Client: The target is a transcriptional repressor from Planctomycetia, possibly just one domain of it. Its sequence is: MHSPGLHHGRDAGQMLERHGLRHTRQRQAVLTALLATAEHPTAEELFESVRQREPGISLATVYNTLDAFVRRGLARKLLPGSSAEAPGSPQARYDADTSDHAHLVTQDGRVRDVPEDLSRALREHLPQELIEAIERRMGVRVDDLRVEVRATTLPGGAC

The starting design, an 81-residue minibinder, is: GSITIIISLRADGDDITLTLEFIVHSRGRTAPFREAARFTPSSRRALEFLEILEEIVLPYLEEDYPELARRIRRRRRRRRR

Co-folded model of the target and the binder:
């Protein structure tokens, strides 16, 4: 059964080839599972989901596959909360939706999608002058702009 | 290379502080470069940006931090008259 609200009309094999990856059954299974969830799983969470349908897959294969996906632009690696006080998982999370959706990261390390209309409004109101100043000051060229919103709470706020 | 903009909202007493932190990802290096800039809205566009950010975070703050959410809403009403 497929999740018709996500990437209907396209299969994982076409996405792999479009991004320069030779498709294999295991890579297709990993990508399909990642596309089917609205949550942003860790590699271990994804492995548990995938191995129900691909019992021969190893966790190492899932890690290597996700790394390849990130390098080829099929997925985004979402860093865990940078706070030493984050009580959630310390592991990176992954998102197959590389669109310009903004992400909300809370102190517990969870990552949620910002609704598309708010994400678009956020990008439209970003000061372009700040982007250009950063390019000039840091000696870089911006090809890709990603936005993460972090909610910072009062001390001890998780409990 | 790419830039990740980390936008932080923090309650400080009755005030809400907006902080922008920039992490630059350059080719050949994976370590982020951090340059933090405190964002103080001094124009209509900057205020609209802050209000969008508050709208994004409020539903999640209400689950875990309802007092913070109430402070944000009170501050929004003061700004709108």

What is the site like?

Consultant: It lies toward the target's C-terminus, where helices, strands and loops mix hydrophobic and charged side chains. Every structure and outcome we discuss is computed, with nothing measured. Each round is compared with the reference, the best design so far.

Client: For binding to the target, is F22L+V24L+I52A an upgrade or a downgrade?

Consultant: A predicted downgrade. The binder's second strand loses a ring at 22 and gains bulk at 24, while its first helix loses hydrophobic surface at 52. Neither this variant nor the start can be placed reliably on the target, so contacts offer no explanation.

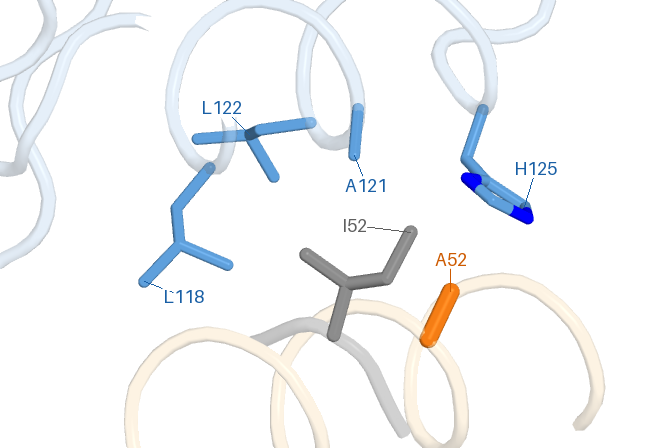
Binder I52A, with the old side chain gray, the new one orange, and target L118, A121, L122 and H125 blue. Each close-up shows one of several predicted models, with close polar atoms joined by dashes; some don't hold up in repeat predictions, and the text doesn't count them.

Client: Would V24I+E35K strengthen the binder's grip?

Consultant: No, predicted binding stays roughly where it was. The second strand gains a methyl group and a charge reverses on the third, but the binder's placement remains uncertain.

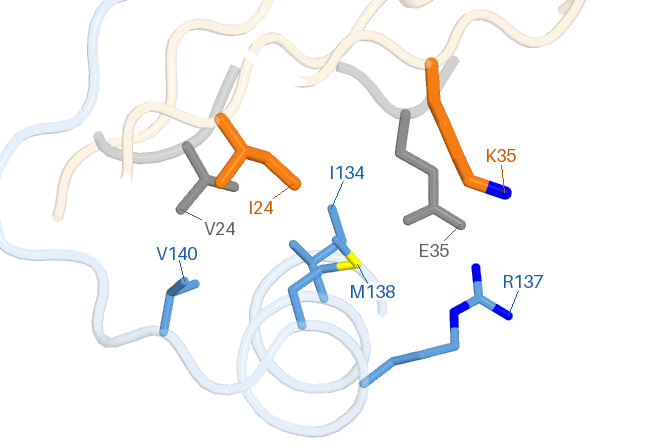
V24I+E35K with target I134, R137, M138 and V140.

Client: Does G1K+V57M+Y65Q reduce how well the binder holds on?

Consultant: No, the modelled hold is essentially unaffected. A lysine opening the first strand, a flexible methionine in the helix and an amide replacing a loop aromatic yield no dependable pose.

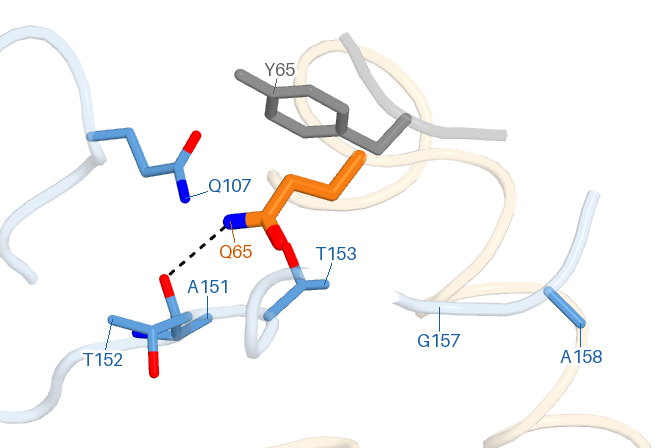
Y65Q with target Q107, T153, G157 and A158.

Client: Is I7Q+E35F+F49W an upgrade or a downgrade?

Consultant: A computed downgrade. The first strand trades a hydrophobic side chain for a polar one, the third trades an acid for a ring, and a helix aromatic grows. Without a trustworthy pose, I cannot apportion the loss.

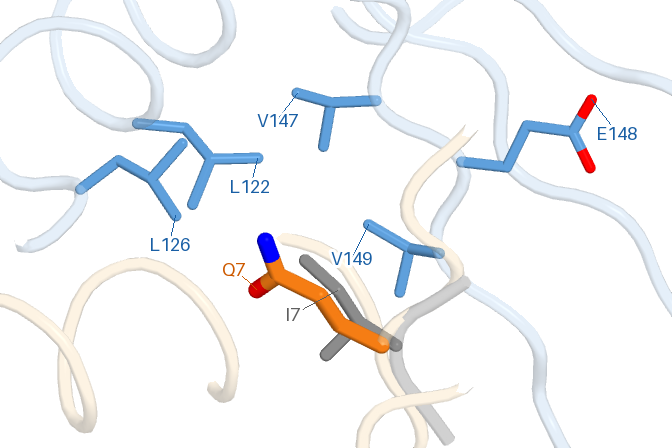
I7Q with target L122, L126, V147 and V149.

Client: Would I7K+F33Y+Y65E strengthen the grip?

Consultant: No, it is predicted to weaken it. Charges enter the first strand and a loop, and the third strand gains a hydroxyl. Both rounds that make binder I7 polar fare worse, hinting that it should stay hydrophobic, though neither isolates it.

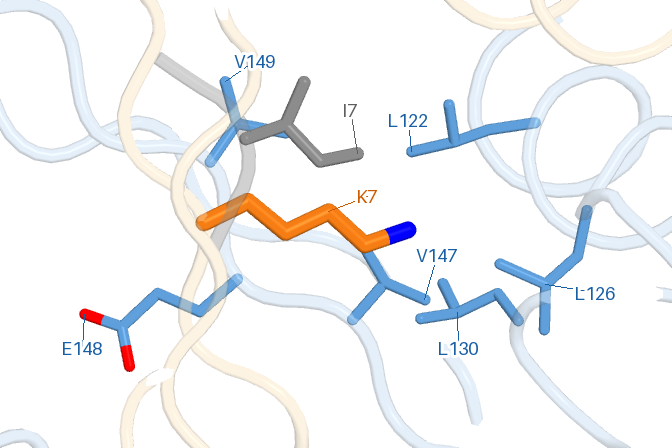
I7K with target L122, L126, V147 and V149.

Client: Does I3M+I52W+I56Y reduce the hold?

Consultant: No, the expected hold is much the same. The first strand gets an unbranched side chain and the helix gets large aromatics, but the extra bulk does not settle where the binder sits.

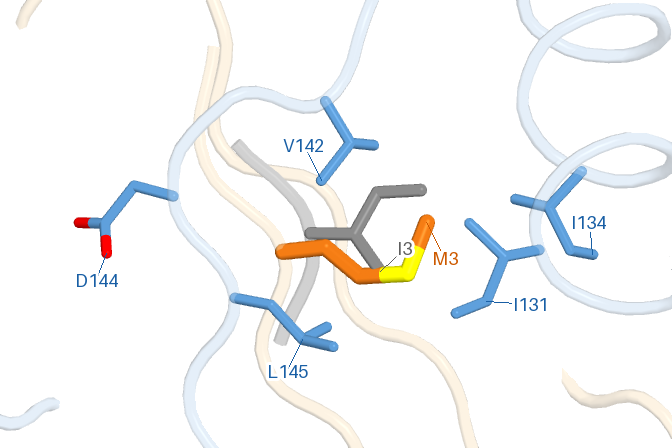
I3M with target I131, I134, V142 and L145.

Client: Is I6V+E63H a step up or down?

Consultant: Neither; a sideways move in the predictions. Trimming a methyl from the first strand and removing an acid from the helix leaves the interface unresolved.

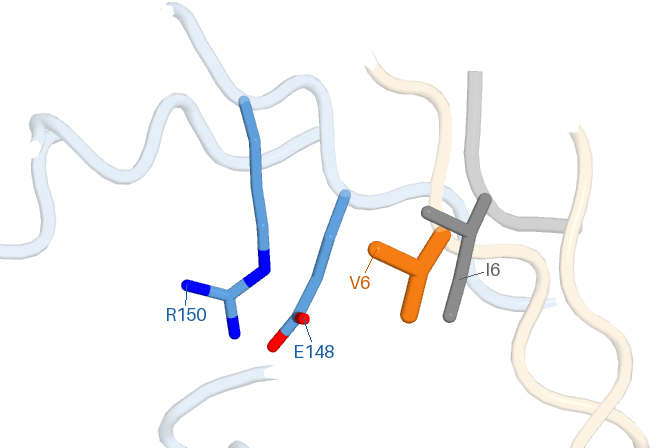
I6V with target E148 and R150.

Client: Would R10D+Y65H strengthen binding?

Consultant: No, computed binding stays about level. A first-strand charge flips to negative and a loop ring becomes smaller and more polar, with no reliable contacts to interpret.

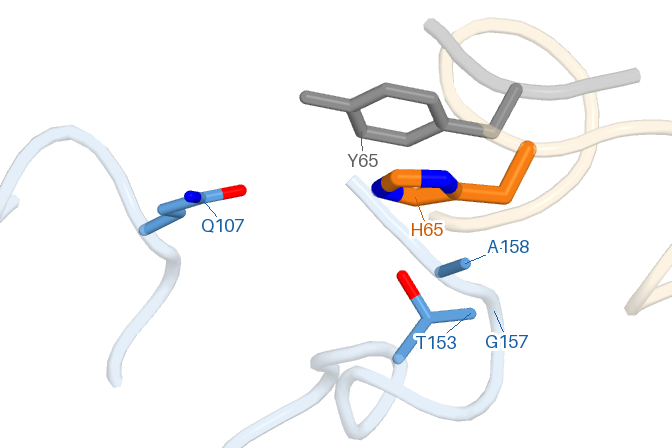
Y65H with target Q107, T153, G157 and A158.

Client: Does F22Y+I52V loosen the hold?

Consultant: No, the predicted hold hardly changes. The second strand gains a hydroxyl, the helix loses a methyl, and the pose is still doubtful.

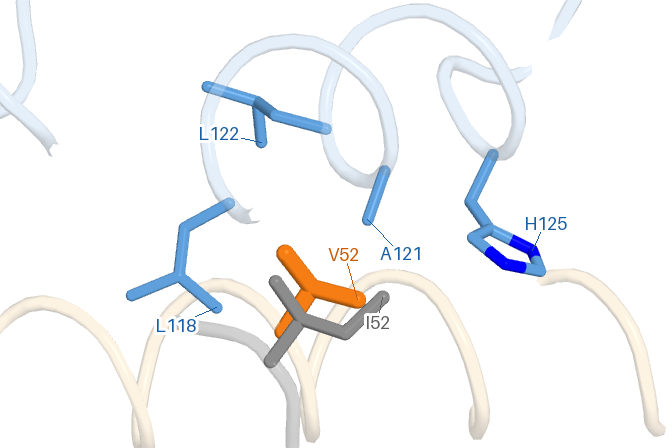
I52V with target L118, A121, L122 and H125.

Client: Is S2T+I5L+R10K an upgrade or a downgrade?

Consultant: Neither, as modelled. These first-strand substitutions preserve a hydroxyl, a hydrophobic side chain and a positive charge respectively, and no clear binding mode emerges.

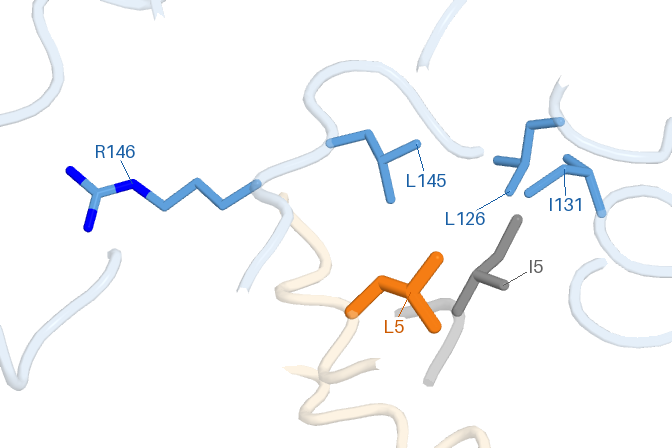
I5L with target L126, I131, L145 and R146.

Client: Would E63R+Y65F tighten the grip?

Consultant: No, expected binding remains about the same. A helix acid becomes a base and the nearby loop loses a hydroxyl, without fixing the binder's position.

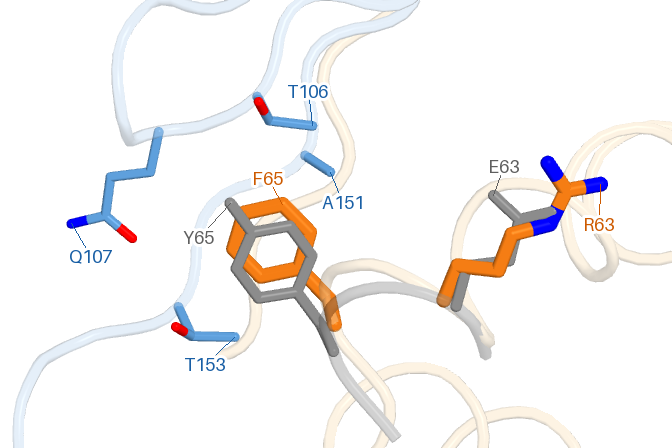
E63R+Y65F, with the old binder laid onto the new pose, and target T106, Q107, A151 and T153.

Client: Does S8R+E63R reduce the hold?

Consultant: No, the computed hold is largely unaffected. Added positive charge on the first strand and helix gives no convincing pose. The starting design is still the reference.

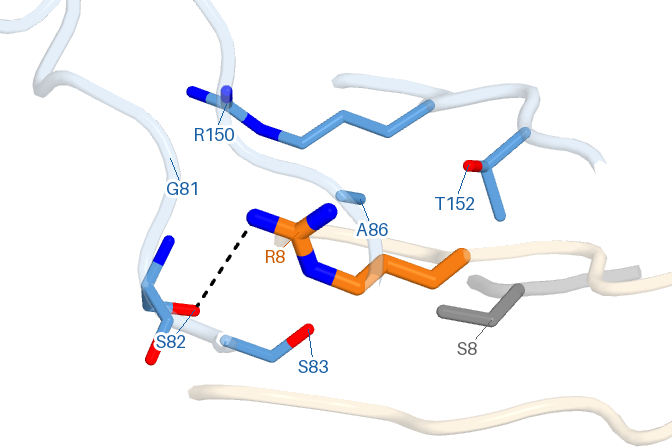
S8R with target S82, S83, R150 and T152.

Client: Is I3L+I5V+A46G an upgrade or a downgrade?

Consultant: A predicted upgrade, and it becomes the reference. The previously unplaced binder now pairs its first strand with a target strand. Binder L3 makes backbone hydrogen bonds with target D144 and R146, and nestles against target I131, V142 and L145. Binder V5 continues the pairing with target R146 and E148 and rests on target L126. In the binder's helix, G46 has no consistent contact.

Valine suits strands, and leucine may fit that hydrophobic patch better than isoleucine or methionine. Earlier rounds containing I3M or I5L bring no gain, so exact shape may matter, but no substitution here earns the credit alone.

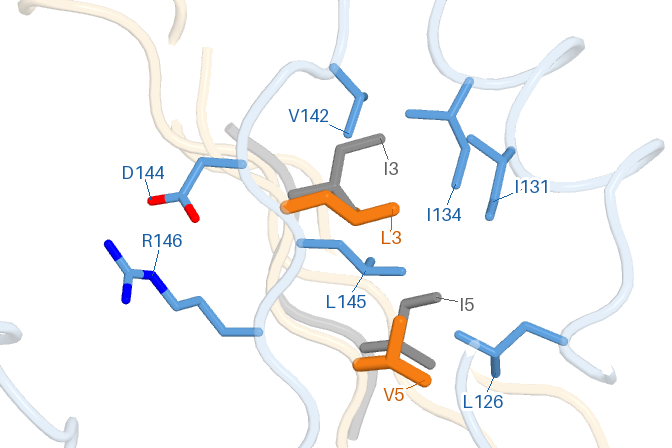
I3L+I5V with target L126, I131, V142, D144, L145 and R146.

Client: Would R10H+I56F strengthen the grip?

Consultant: No, it weakens the predicted grip, and the pose becomes uncertain again. In the reference, the binder's first-strand R10 only grazes target T152, whereas its helix residue I56 sits against target V114, L118 and L122. A rigid ring may be too bulky there, although R10H could contribute. The reference stays.

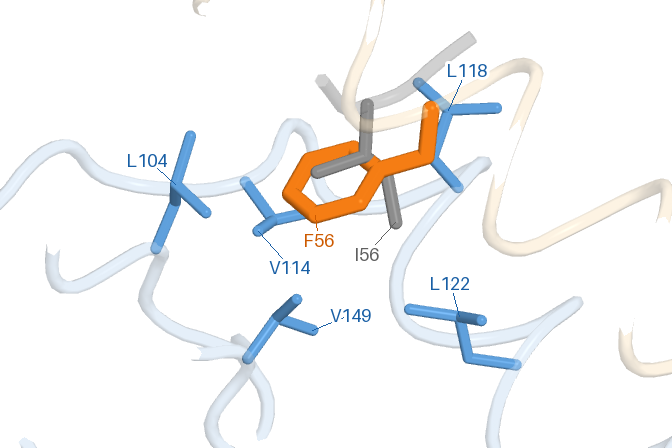
I56F with target L104, V114, L118, L122 and V149.

Client: Does A11P+V24L+Y60W reduce the hold?

Consultant: No, the modelled hold becomes firmer, and all three carry forward. On the binder's second strand, V24 only brushes target I134 and V140, while the longer L24 packs against target M138 and V140. In the helix, binder Y60 lies against target L104 and R112, whereas W60 meets target T106 and A151. Binder position 11, on the first strand, skims target T152 and L154 either way, and binder S2 gains a hydrogen bond to target D144.

Fuller hydrophobic packing is a plausible reason. V24L also appears in the losing first round, so it guarantees nothing by itself.

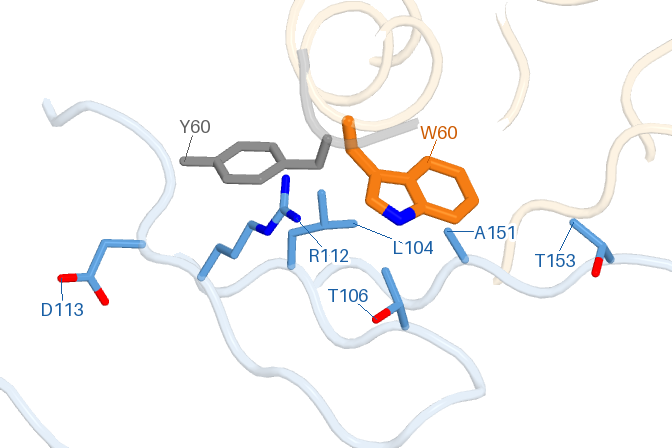
Y60W with target L104, T106, R112 and A151.

Client: Is G1A+R27P an upgrade or a downgrade?

Consultant: A computed upgrade, giving a new reference. Binder A1 keeps glycine's backbone hydrogen bonds with target R141, D143 and D144 and adds packing against target V140. Binder loop position 27 has no lasting contact as either residue, while binder F39 now meets target P127. Alanine's methyl may help anchor the strand's end, and proline may stiffen the loop, but their effects cannot be separated.

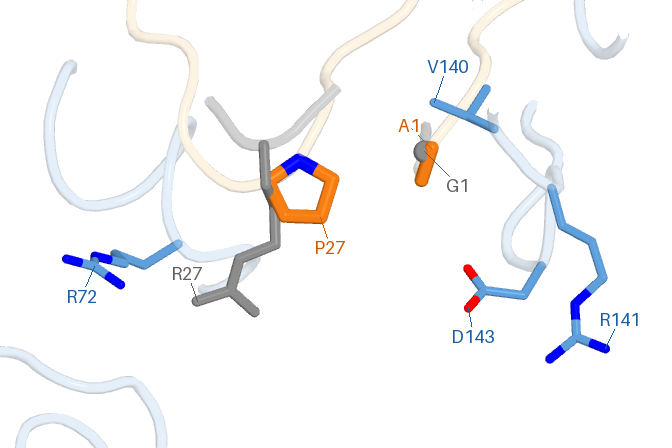
G1A+R27P with target R72, V140, R141 and D143.

Client: Would S2Y+R10Q+F22Y strengthen the grip?

Consultant: No, the grip is expected to weaken, so the reference stands. Binder S2 hydrogen-bonds to target D144. Y2 gives up that bond for one to the backbone of target V70, while lying against target D144 and R146. Binder position 10 remains marginal, and Y22, like F22, contacts target L130 and I134. Binder A1 also loses its backbone bond with target D144, and binder E48 its packing against target H125.

Tyrosine at 2 may disturb the strand pairing, or the hydroxyl at 22 may suit its hydrophobic neighbours poorly. The earlier, neutral round with F22Y has no defined interface to test that.

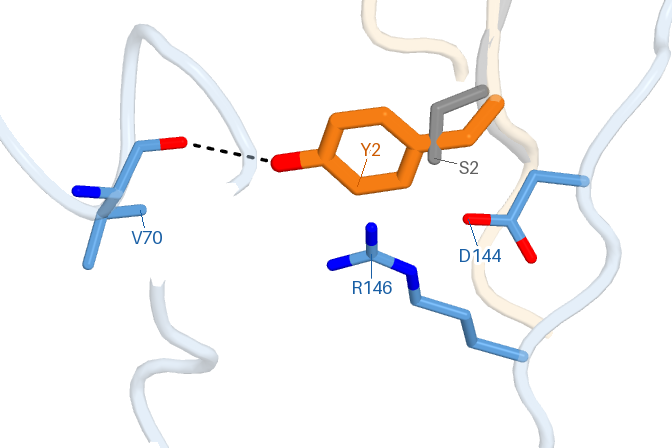
S2Y with target V70, D144 and R146.

Client: Does S8D+F33Y reduce the hold?

Consultant: No, the predicted hold becomes firmer, and this is now the reference. On the binder's first strand, S8 lightly touches target R150, and D8 only brushes target R150 and T153. On its third strand, either ring at 33 rests on target M138. Elsewhere, binder I7, P11 and E35 gain packing against target V149, L154 and I134 respectively. Binder L9 loses a backbone bond with target T152, and binder D64 a salt bridge with target R110.

An acid near target R150 may be favorable, but the substituted residues' contacts do not really explain the gain. F33Y also features in an earlier losing combination.

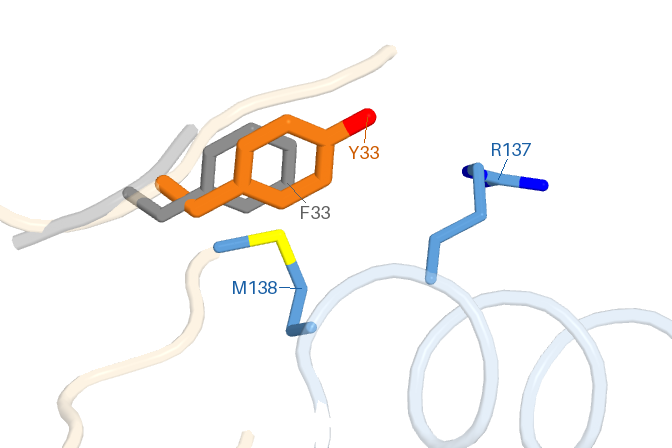
F33Y with target R137 and M138.

Client: Is A1Q+Y65F an upgrade or a downgrade?

Consultant: A modelled downgrade, so neither is kept. Binder Q1 preserves alanine's contacts. In the binder's loop, Y65 lies against target Q107, L154, P155 and G157 and hydrogen-bonds to the backbone of P155, whereas F65 meets only target T153. Binder L9 and W60 lose packing against target A151 and L154 respectively. The bonds to target T152 and R110 return, and binder L53 reaches target L122, apparently without compensating.

The tyrosine hydroxyl may secure the target's tail, though A1Q is not ruled out. Earlier neutral rounds that replace binder Y65 lack a settled pose, so there may be no such bond for them to lose.

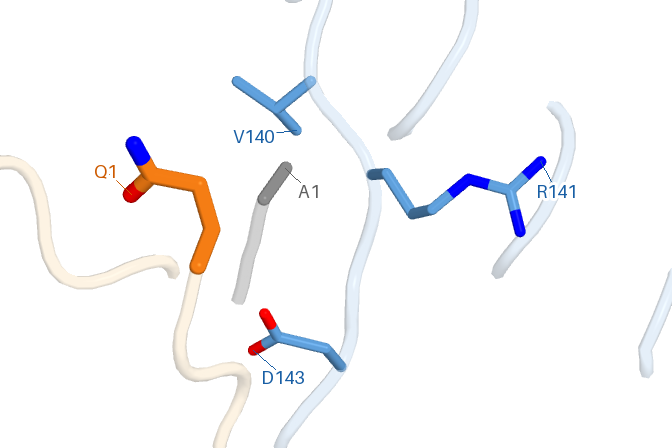
A1Q with target V140, R141 and D143.

Client: Which design is best overall?

Consultant: The one carrying G1A+I3L+I5V+S8D+A11P+V24L+R27P+F33Y+A46G+Y60W. It is predicted to be far better than the start, with a confidently modelled interface. Its sequence is: ASLTVIIDLRPDGDDITLTLEFILHSPGRTAPYREAARFTPSSRRGLEFLEILEEIVLPWLEEDYPELARRIRRRRRRRRR

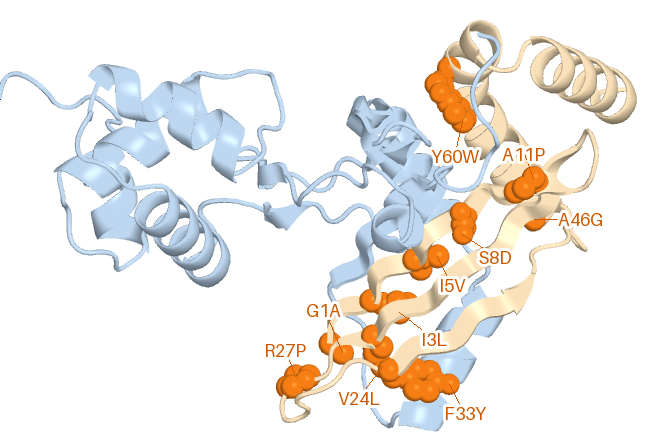
The whole final complex, with the target pale blue, the binder pale orange and side chains that differ from the start as orange spheres.

Client: What does this target want from a binder?

Consultant: The predictions favor a first strand whose backbone, at binder positions 1, 3, 5, 7 and 9, pairs along target R141 to R150. Those positions carry aliphatic side chains: alanine, leucine, valine, isoleucine and leucine. Binder S2 adds a small hydrogen-bonding partner for target D144.

They also favor hydrophobic cover beside that strand. Binder F22, L24 and Y33 cover target L130, I134, M138 and V140, while binder F49, I52 and I56 cover the patch around target L118 and L122. Binder W60 offers a broad ring near target T106 and A151, and binder Y65 a ring with a hydroxyl for the target's tail. Binder acids E35 and E63 form salt bridges with target R137 and R112 respectively.

The predictions argue against polar residues at binder position 7, bulky rings at 2 or 56, and removing the hydroxyl at 65 in this pose. Each caution is an inference from substitutions made in combination.